The target was arginine decarboxylase from Halobacteria, possibly a single domain of the protein. Its site comprised a short helix, neighboring strands and loops, with hydrophobic side chains lying close to acidic ones.

Target sequence: MSDDIAVVWGHGEAGTPLSAFDAALAGAGIHNYNLVTYSSVVPPERSVSKVGRVEAEYGVGTSVGVVLAEAEATRPDETVAAGLGWIRAREGGVLMESSAASAAAVRADLREKLADARRLRDWEWDGDAELAVHEHTVDRTGAVVVAAVYGPVAHGAVGGR

Starting minibinder, 63 residues: SIPIRSREDALRIMREHEADILRNPNAFLTYFLRRIESPEGRERFRRVHAEYARELFERHARQ

Backbone model:
């Protein structure tokens, strides 16, 4: 099993936004897990890899930690995009999420958020920001997701605020 | 942003989305929690969802 944080993505179309979101998660291979959403920090010992879809199979219902970006659209020919961006340092890393009406807007937002995050930390940064952005133009009702999958979490662990 | 200020606020959403909960209760929960800004609202929604989903699946198991 890879110890990397796996960056995955997908989109889906369905009759409702929630059903489209479910389909988008299925495209990324994370639809059968209890997703625990994390804040923006990457542990220094973990690498981040773009893989597209979860390759490992955790048991159905496993609590899996993620940072998740998602967007939806309900009008034909509407475009939505979601993305993650990250930068690494010796001390750790920062991973940001964004969603917007276009991939270009998502990339711009991620670069700005990462620049802000970089300014807050006096870290030994290792290279440039990396981005993963997924865009979808909907036929009717659709959703996009991009997720960084950290892996299984202990019972009772809750991400976020 | 969805305000969940009471148990009834959460129940209203769940009644409207029973098919979604039956299909994938985890996707349902993830979707709505991301749209509730208040920590208190998110905790309330989680608690009501756990109770509601359990009862909903029990009802459907009897059919």
């Amino acid at each position: 099993m890879s110890d990397d944080i796996a960056v995955v993505w997908g989109h889906g179309e369905a009759g409702t936004p929630l059903s489209a979101f479910d389909a988008a998660l299925a495209g990324a291979g994370i639809h059968n897990y209890n997703l625990v959403t994390y804040s923006s920090v990457v542990p220094p010992e973990r690498s981040v890899s773009k893989v597209g879809r979860v390759e490992a199979e955790y048991g159905v219902g496993t609590s899996v930690g993620v940072v998740l970006a998602e967007a939806e659209a309900t009008r034909p020919d509407e475009t939505v995009a979601a993305g993650l961006g990250w930068i690494r340092a010796r001390e750790g890393g920062v991973l940001m999420e964004s969603s917007a009406a276009s991939a270009a807007a998502v990339r711009a937002d991620l670069r700005e958020k990462l620049a802000d995050a970089r300014r807050l930390r006096d870290w030994e940064w290792d290279g440039d920001a990396e981005l993963a952005v997924h865009e979808h133009t909907v036929d009717r009702t659709g959703a996009v997701v991009v997720a960084a999958v950290y892996g299984p979490v202990a019972h009772g662990a809750v991400g976020g605020r | 942003s969805i305000p969940i200020r009471s148990r009834e606020d959460a129940l209203r959403i769940m009644r409207e989305h029973e098919a979604d909960i039956l299909r994938n209760p985890n996707a349902f929960l993830t979707y709505f929690l991301r749209r509730i800004e208040s920590p208190e609202g998110r905790e309330r929604f989680r608690r009501v969802h756990a109770e509601y989903a359990r009862e909903l699946f029990e009802r459907h198991a009897r059919q």

The starting binder rested mainly on its second helix, which faced the target's Leu18, Phe21 and Leu68 and the acidic Asp22, Glu70 and Glu72. All structures and binding effects here came from computation rather than measurement. Each variant was made by editing the binder of the current lead, initially the starting design, and was compared with that lead.

## Variant 1: positions 23 and 34

Arg23→Asn with Arg34→Gln was disfavored by the calculation, and no reliable binding pose emerged. Arg23, in the first helix, had hydrogen-bonded to the target's Ser19 and paired with Asp22. Arg34, in the second, had formed salt bridges with Glu70 and Glu97 and packed against Leu68. Shorter, neutral amides might replace neither the charge nor the packing, but the edits' effects could not be separated.

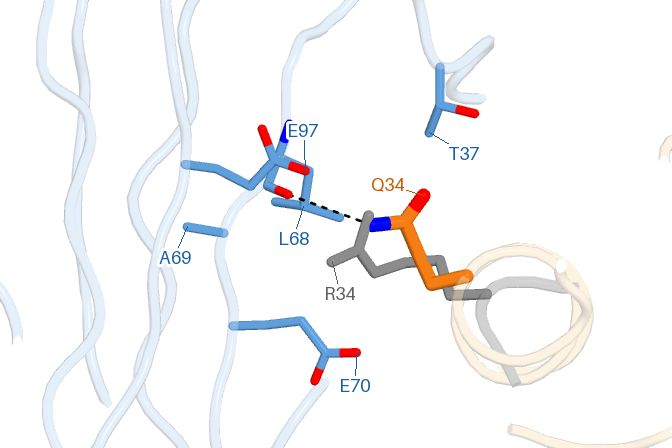
Arg34→Gln near the target's Leu68, Glu70 and Glu97, with the old side chain gray, the new one orange and target residues blue. In every panel, a dashed line is a polar contact in that particular model; the text follows the consensus of the predictions, so the two can differ.

## Variant 2: position 28

With Phe28→Arg, the modelled interface deteriorated and the binder's placement became uncertain. Phe28, in the second helix, had packed against the target's Leu18, a nonpolar partner probably ill suited to a charged group.

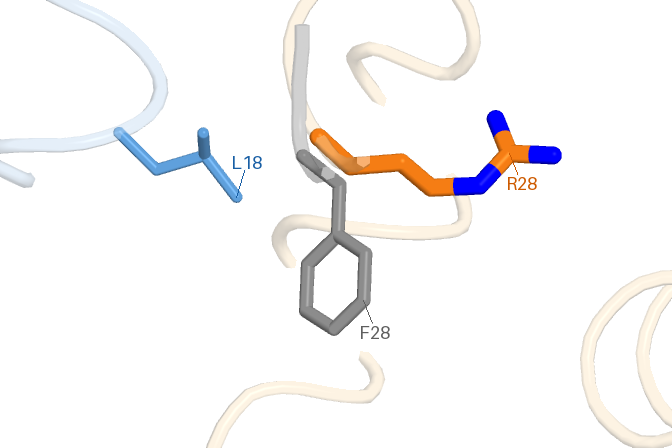
Phe28→Arg beside the target's Leu18.

## Variant 3: position 31

The calculation disfavored Tyr31→His, giving no dependable pose. From the second helix, Tyr31 had lain against the target's Pro17, Leu18 and Phe21 while hydrogen-bonding to Glu72. Histidine, smaller and more polar, probably could not do both jobs.

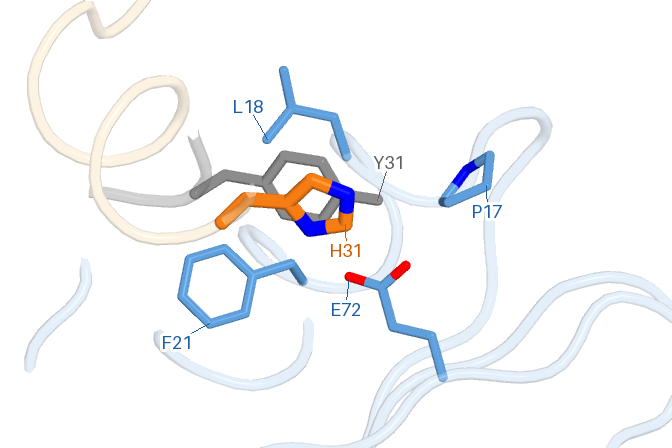
Tyr31→His among the target's Pro17, Leu18, Phe21 and Glu72.

## Variant 4: position 26

Asn26→Trp greatly improved the modelled interface and became the current lead. Asn26, early in the second helix, had contacted the target's Tyr33 and hydrogen-bonded to Asn34. Tryptophan gave up that bond but still packed against both residues, and also reached Asn32, Val60 and Gly61. The broad ring probably gained by covering more of this surface.

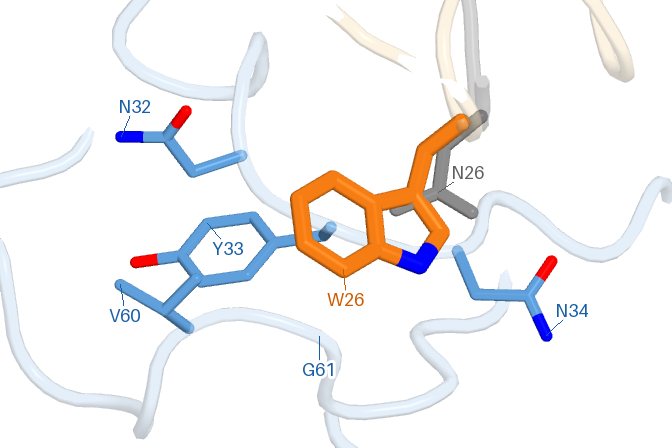
Asn26→Trp against the target's Asn32, Tyr33, Asn34, Val60 and Gly61.

## Variant 5: position 3

Pro3→Val left the modelled interface essentially unchanged and was not kept. Neither residue, in a loop near the binder's amino terminus, made steady contact with the target.

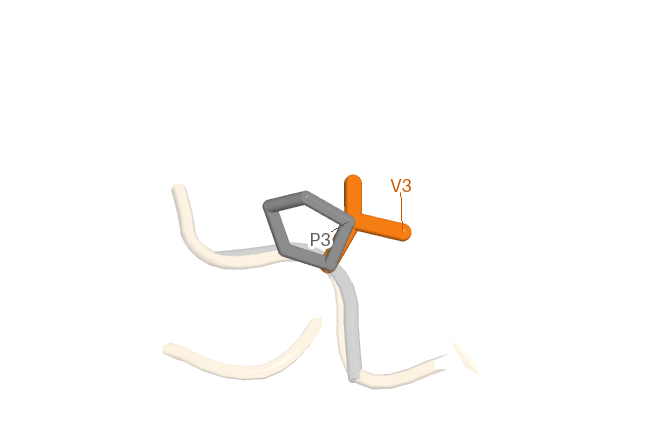
Pro3→Val, with no target residue close enough to be drawn.

## Variant 6: position 24

Asn24→Tyr was favored by the calculation and carried forward. In the loop between the first two helices, asparagine had hydrogen-bonded to the target's Asp22 and the backbone of His31; tyrosine instead packed against Ser19 and Asp22. The binder's Phe28 regained contact with Leu18, while Arg23 lost its polar links to Ser19 and Asp22, and Trp26 slipped off Val60. Packing around this loop apparently outweighed those losses.

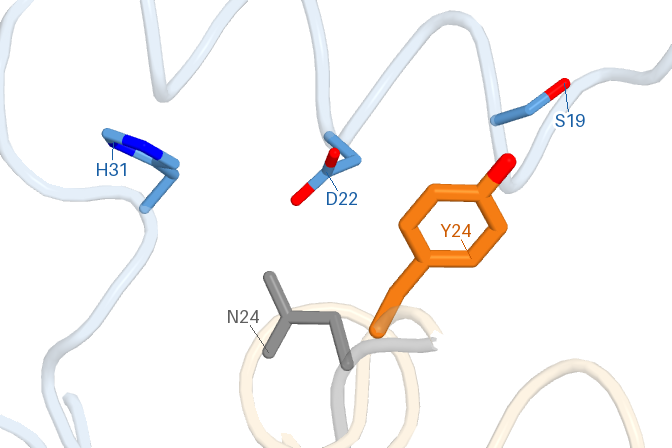
Asn24→Tyr near the target's Ser19, Asp22 and His31.

## Variant 7: position 35

The modelled interface deteriorated with Arg35→Lys. Arginine, in the second helix, had formed salt bridges with the target's Glu70 and Glu72, whereas lysine only grazed Glu72. The binder's Arg46 gained a hydrogen bond to the backbone of Leu35 without making up the difference. Since the charge was conserved, arginine's reach and forked tip probably mattered.

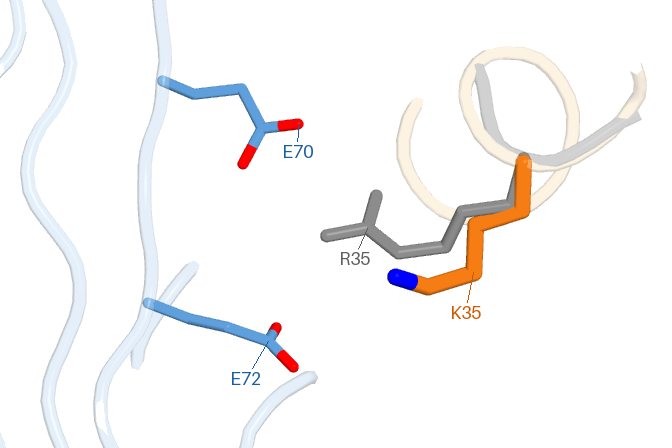
Arg35→Lys facing the target's Glu70 and Glu72.

## Variant 8: positions 20 and 27

Together, Asp20→Glu and Ala27→Asn were disfavored by the calculation. In the first helix, Glu20 packed against the target's Leu18 as aspartate had. In the second, Ala27 had rested on Asp22; asparagine hydrogen-bonded to it and to the backbone of His31, and touched Leu25. The binder's Trp26 also recovered contact with Val60. These added contacts did not explain the decline, though burying a polar amide can be costly.

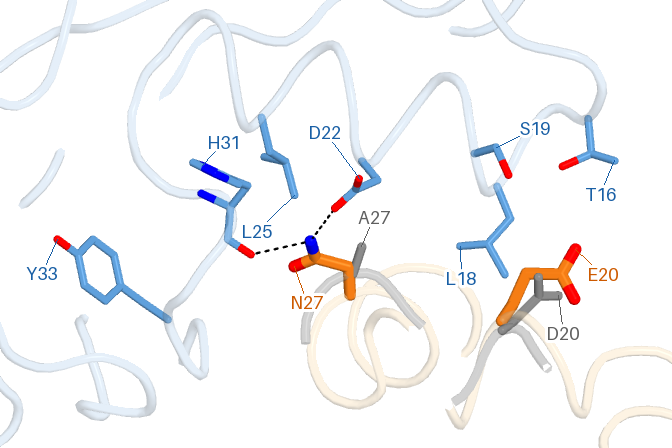
Asp20→Glu and Ala27→Asn near the target's Leu18, Asp22, Leu25 and His31.

## Variant 9: positions 24 and 34

Tyr24→Ile with Arg34→Ile improved the modelled interface, and both edits entered the current lead. Ile24 kept tyrosine's contact with the target's Asp22 but exchanged Ser19 for the hydrophobic Leu18. Ile34 still packed against Leu68 and Glu70, without arginine's salt bridge to Glu70 or hydrogen bond to the Leu68 backbone. Compact nonpolar packing may have suited both places, although neither edit was tested alone.

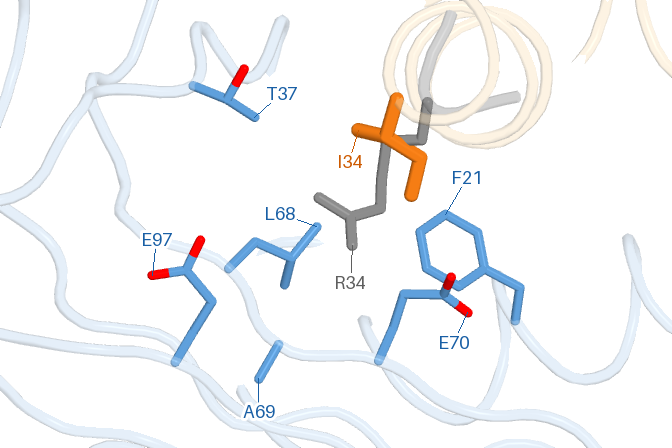
Arg34→Ile near the target's Phe21, Leu68 and Glu70.

## Variant 10: positions 24 and 53

Ile24→Leu with Ala53→Asp was strongly disfavored by the calculation, which could no longer place the binder with confidence. Ile24 had packed against the target's Leu18 and Asp22, while Ala53, in the third helix, had no lasting target contact. Leucine's different branching might have fitted poorly, or aspartate might have unsettled the binder's fold.

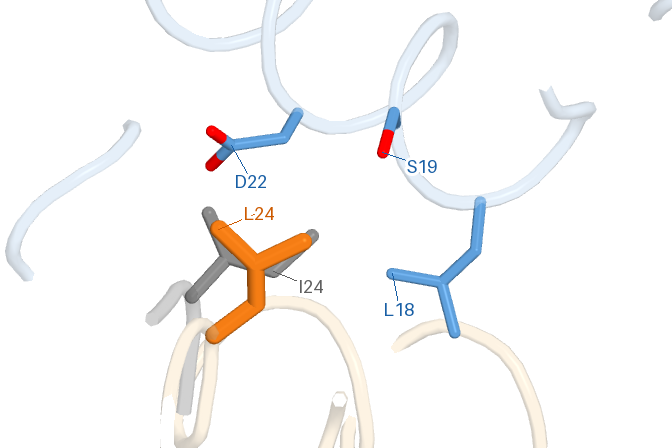
Ile24→Leu beside the target's Leu18, Ser19 and Asp22.

## Variant 11: position 29

After Leu29→Asn, the modelled interface deteriorated sharply, leaving no trustworthy pose. Leu29, in the second helix, had only brushed the target's Asn34, too little to explain the loss. It may instead have supported the binder's own hydrophobic core.

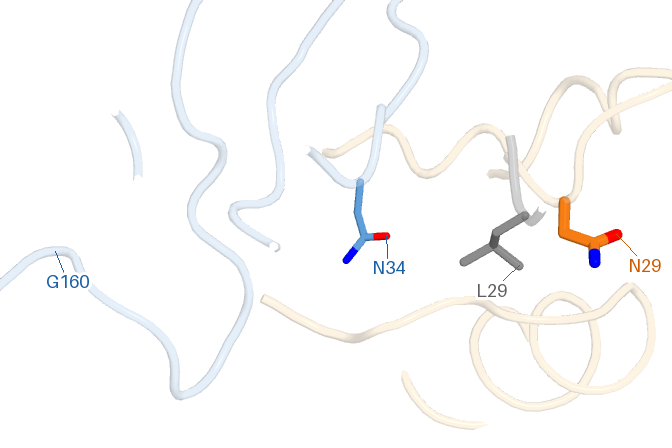
Leu29→Asn near the target's Asn34 and Gly160.

## Variant 12: positions 28 and 49

The calculation strongly disfavored Phe28→Trp with His49→Asn, and the pose was left unresolved. Phe28 had packed against the target's Leu18; His49, in the third helix, had no steady partner on the target. Together with the arginine variant, this suggested that position 28 needed phenylalanine's size and nonpolar character, though Asn49 could have contributed.

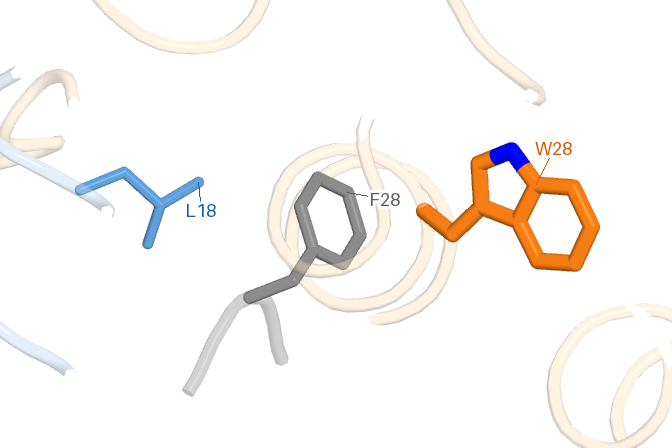
Phe28→Trp beside the target's Leu18, with the variant laid onto the earlier design's pose.

## Variant 13: positions 46 and 50

Arg46→Ser with Ala50→Asp made no appreciable difference to the modelled interface, and neither was retained. Both lay in the third helix. Serine lost arginine's glancing contacts with the target's Asn34 and Gly160, and position 50 had no steady target contact before or after, so little seemed to be at stake.

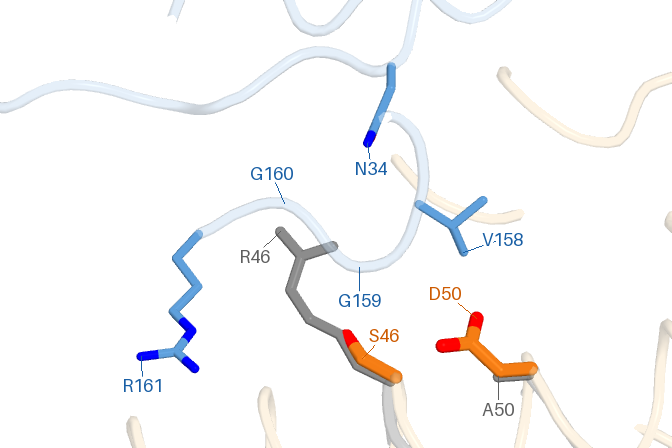
Arg46→Ser and Ala50→Asp near the target's Asn34, Gly160 and Arg161.

## Variant 14: positions 20 and 46

Combining Asp20→Asn and Arg46→Met made the modelled interface deteriorate. Asn20 preserved the packing against the target's Leu18, and Met46 lost only the faint contacts that serine had also lost. The contacts offered no clear cause, although both disfavored variants involving position 20 had removed its aspartate.

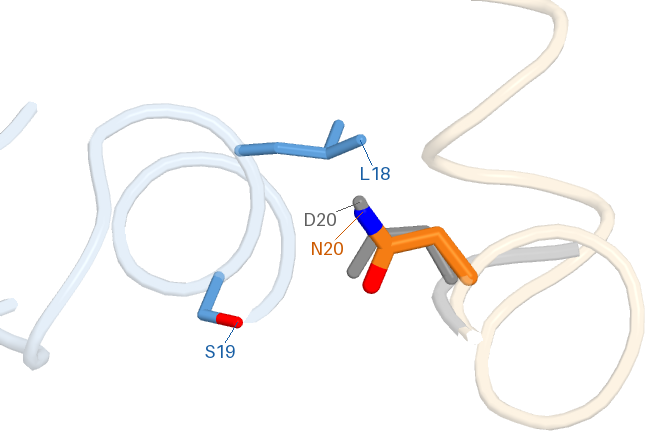
Asp20→Asn beside the target's Leu18 and Ser19.

## Variant 15: positions 41 and 49

Gly41→Ala with His49→Phe was favored by the calculation and became the current lead. Neither third-helix position contacted the target steadily, before or after. Elsewhere, the binder's Ile34 gained packing against the target's Phe21, and Arg46 hydrogen-bonded to the backbone of Leu35. The benefit was probably indirect: alanine generally stabilizes helices relative to glycine, and phenylalanine might have improved internal packing.

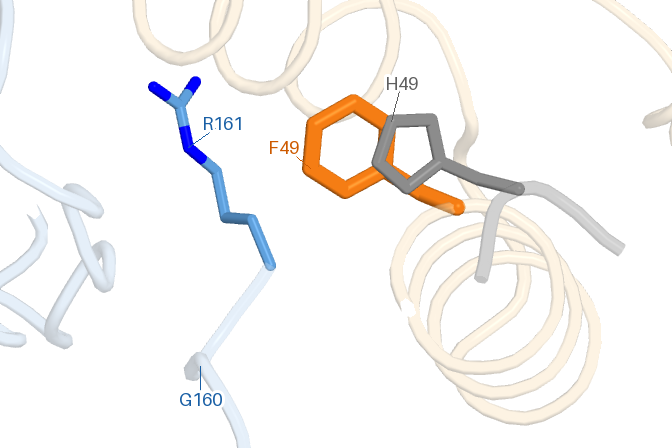
His49→Phe with the target's Gly160 and Arg161.

## Variant 16: position 42

Arg42→Tyr caused a large deterioration in the modelled interface, with no credible pose remaining. From the third helix, Arg42 had packed against the target's terminal Arg161 and hydrogen-bonded to its backbone. A rigid, neutral ring probably could not reproduce that arrangement.

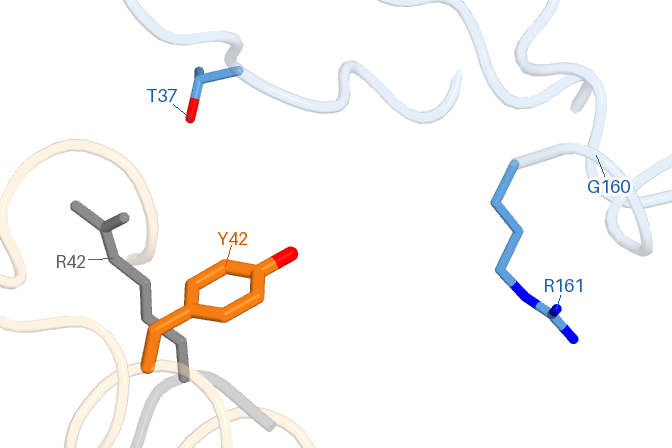
Arg42→Tyr near the target's Thr37, Gly160 and Arg161.

## The final design

Variant 15 was the best overall, with a confidently predicted interface that the calculation strongly favored over the start. It carried Asn24→Ile (by way of tyrosine), Asn26→Trp, Arg34→Ile, Gly41→Ala and His49→Phe.

Final sequence: SIPIRSREDALRIMREHEADILRIPWAFLTYFLIRIESPEARERFRRVFAEYARELFERHARQ

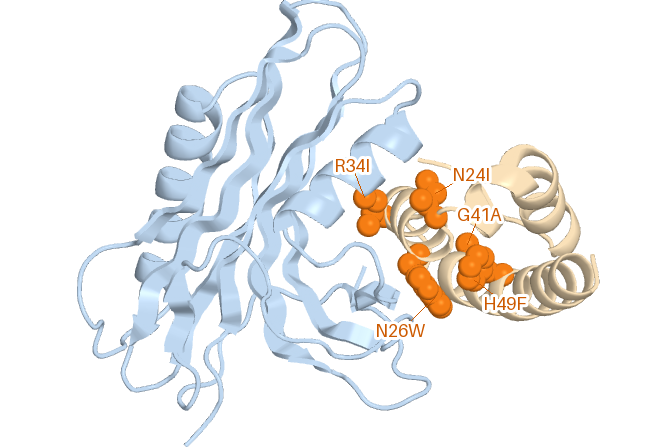
The final complex, with the target pale blue, the binder pale orange and side chains that differ from the start as orange spheres.

The predictions favored broad packing by the binder's second helix: tryptophan at 26 over the target's Asn32, Tyr33, Asn34 and Gly61, phenylalanine at 28 against Leu18, and tyrosine at 31 spanning Pro17, Leu18, Phe21 and Glu72. They also favored arginine at 35 for Glu70 and Glu72, and at 42 for the backbone of Arg161.

On evidence from paired edits, the target appeared to prefer isoleucine at binder position 24, against Leu18 and Asp22, and at 34, against Phe21, Leu68 and Glu70. Ala41 and Phe49 seemed to help indirectly, and Asp20, Arg23 and the small Ala27 were safest left alone.

The calculations argued against charge, and possibly extra bulk, at 28, histidine at 31, lysine at 35 and tyrosine at 42. They also warned against a polar replacement for Leu29, despite its slight contact with the target.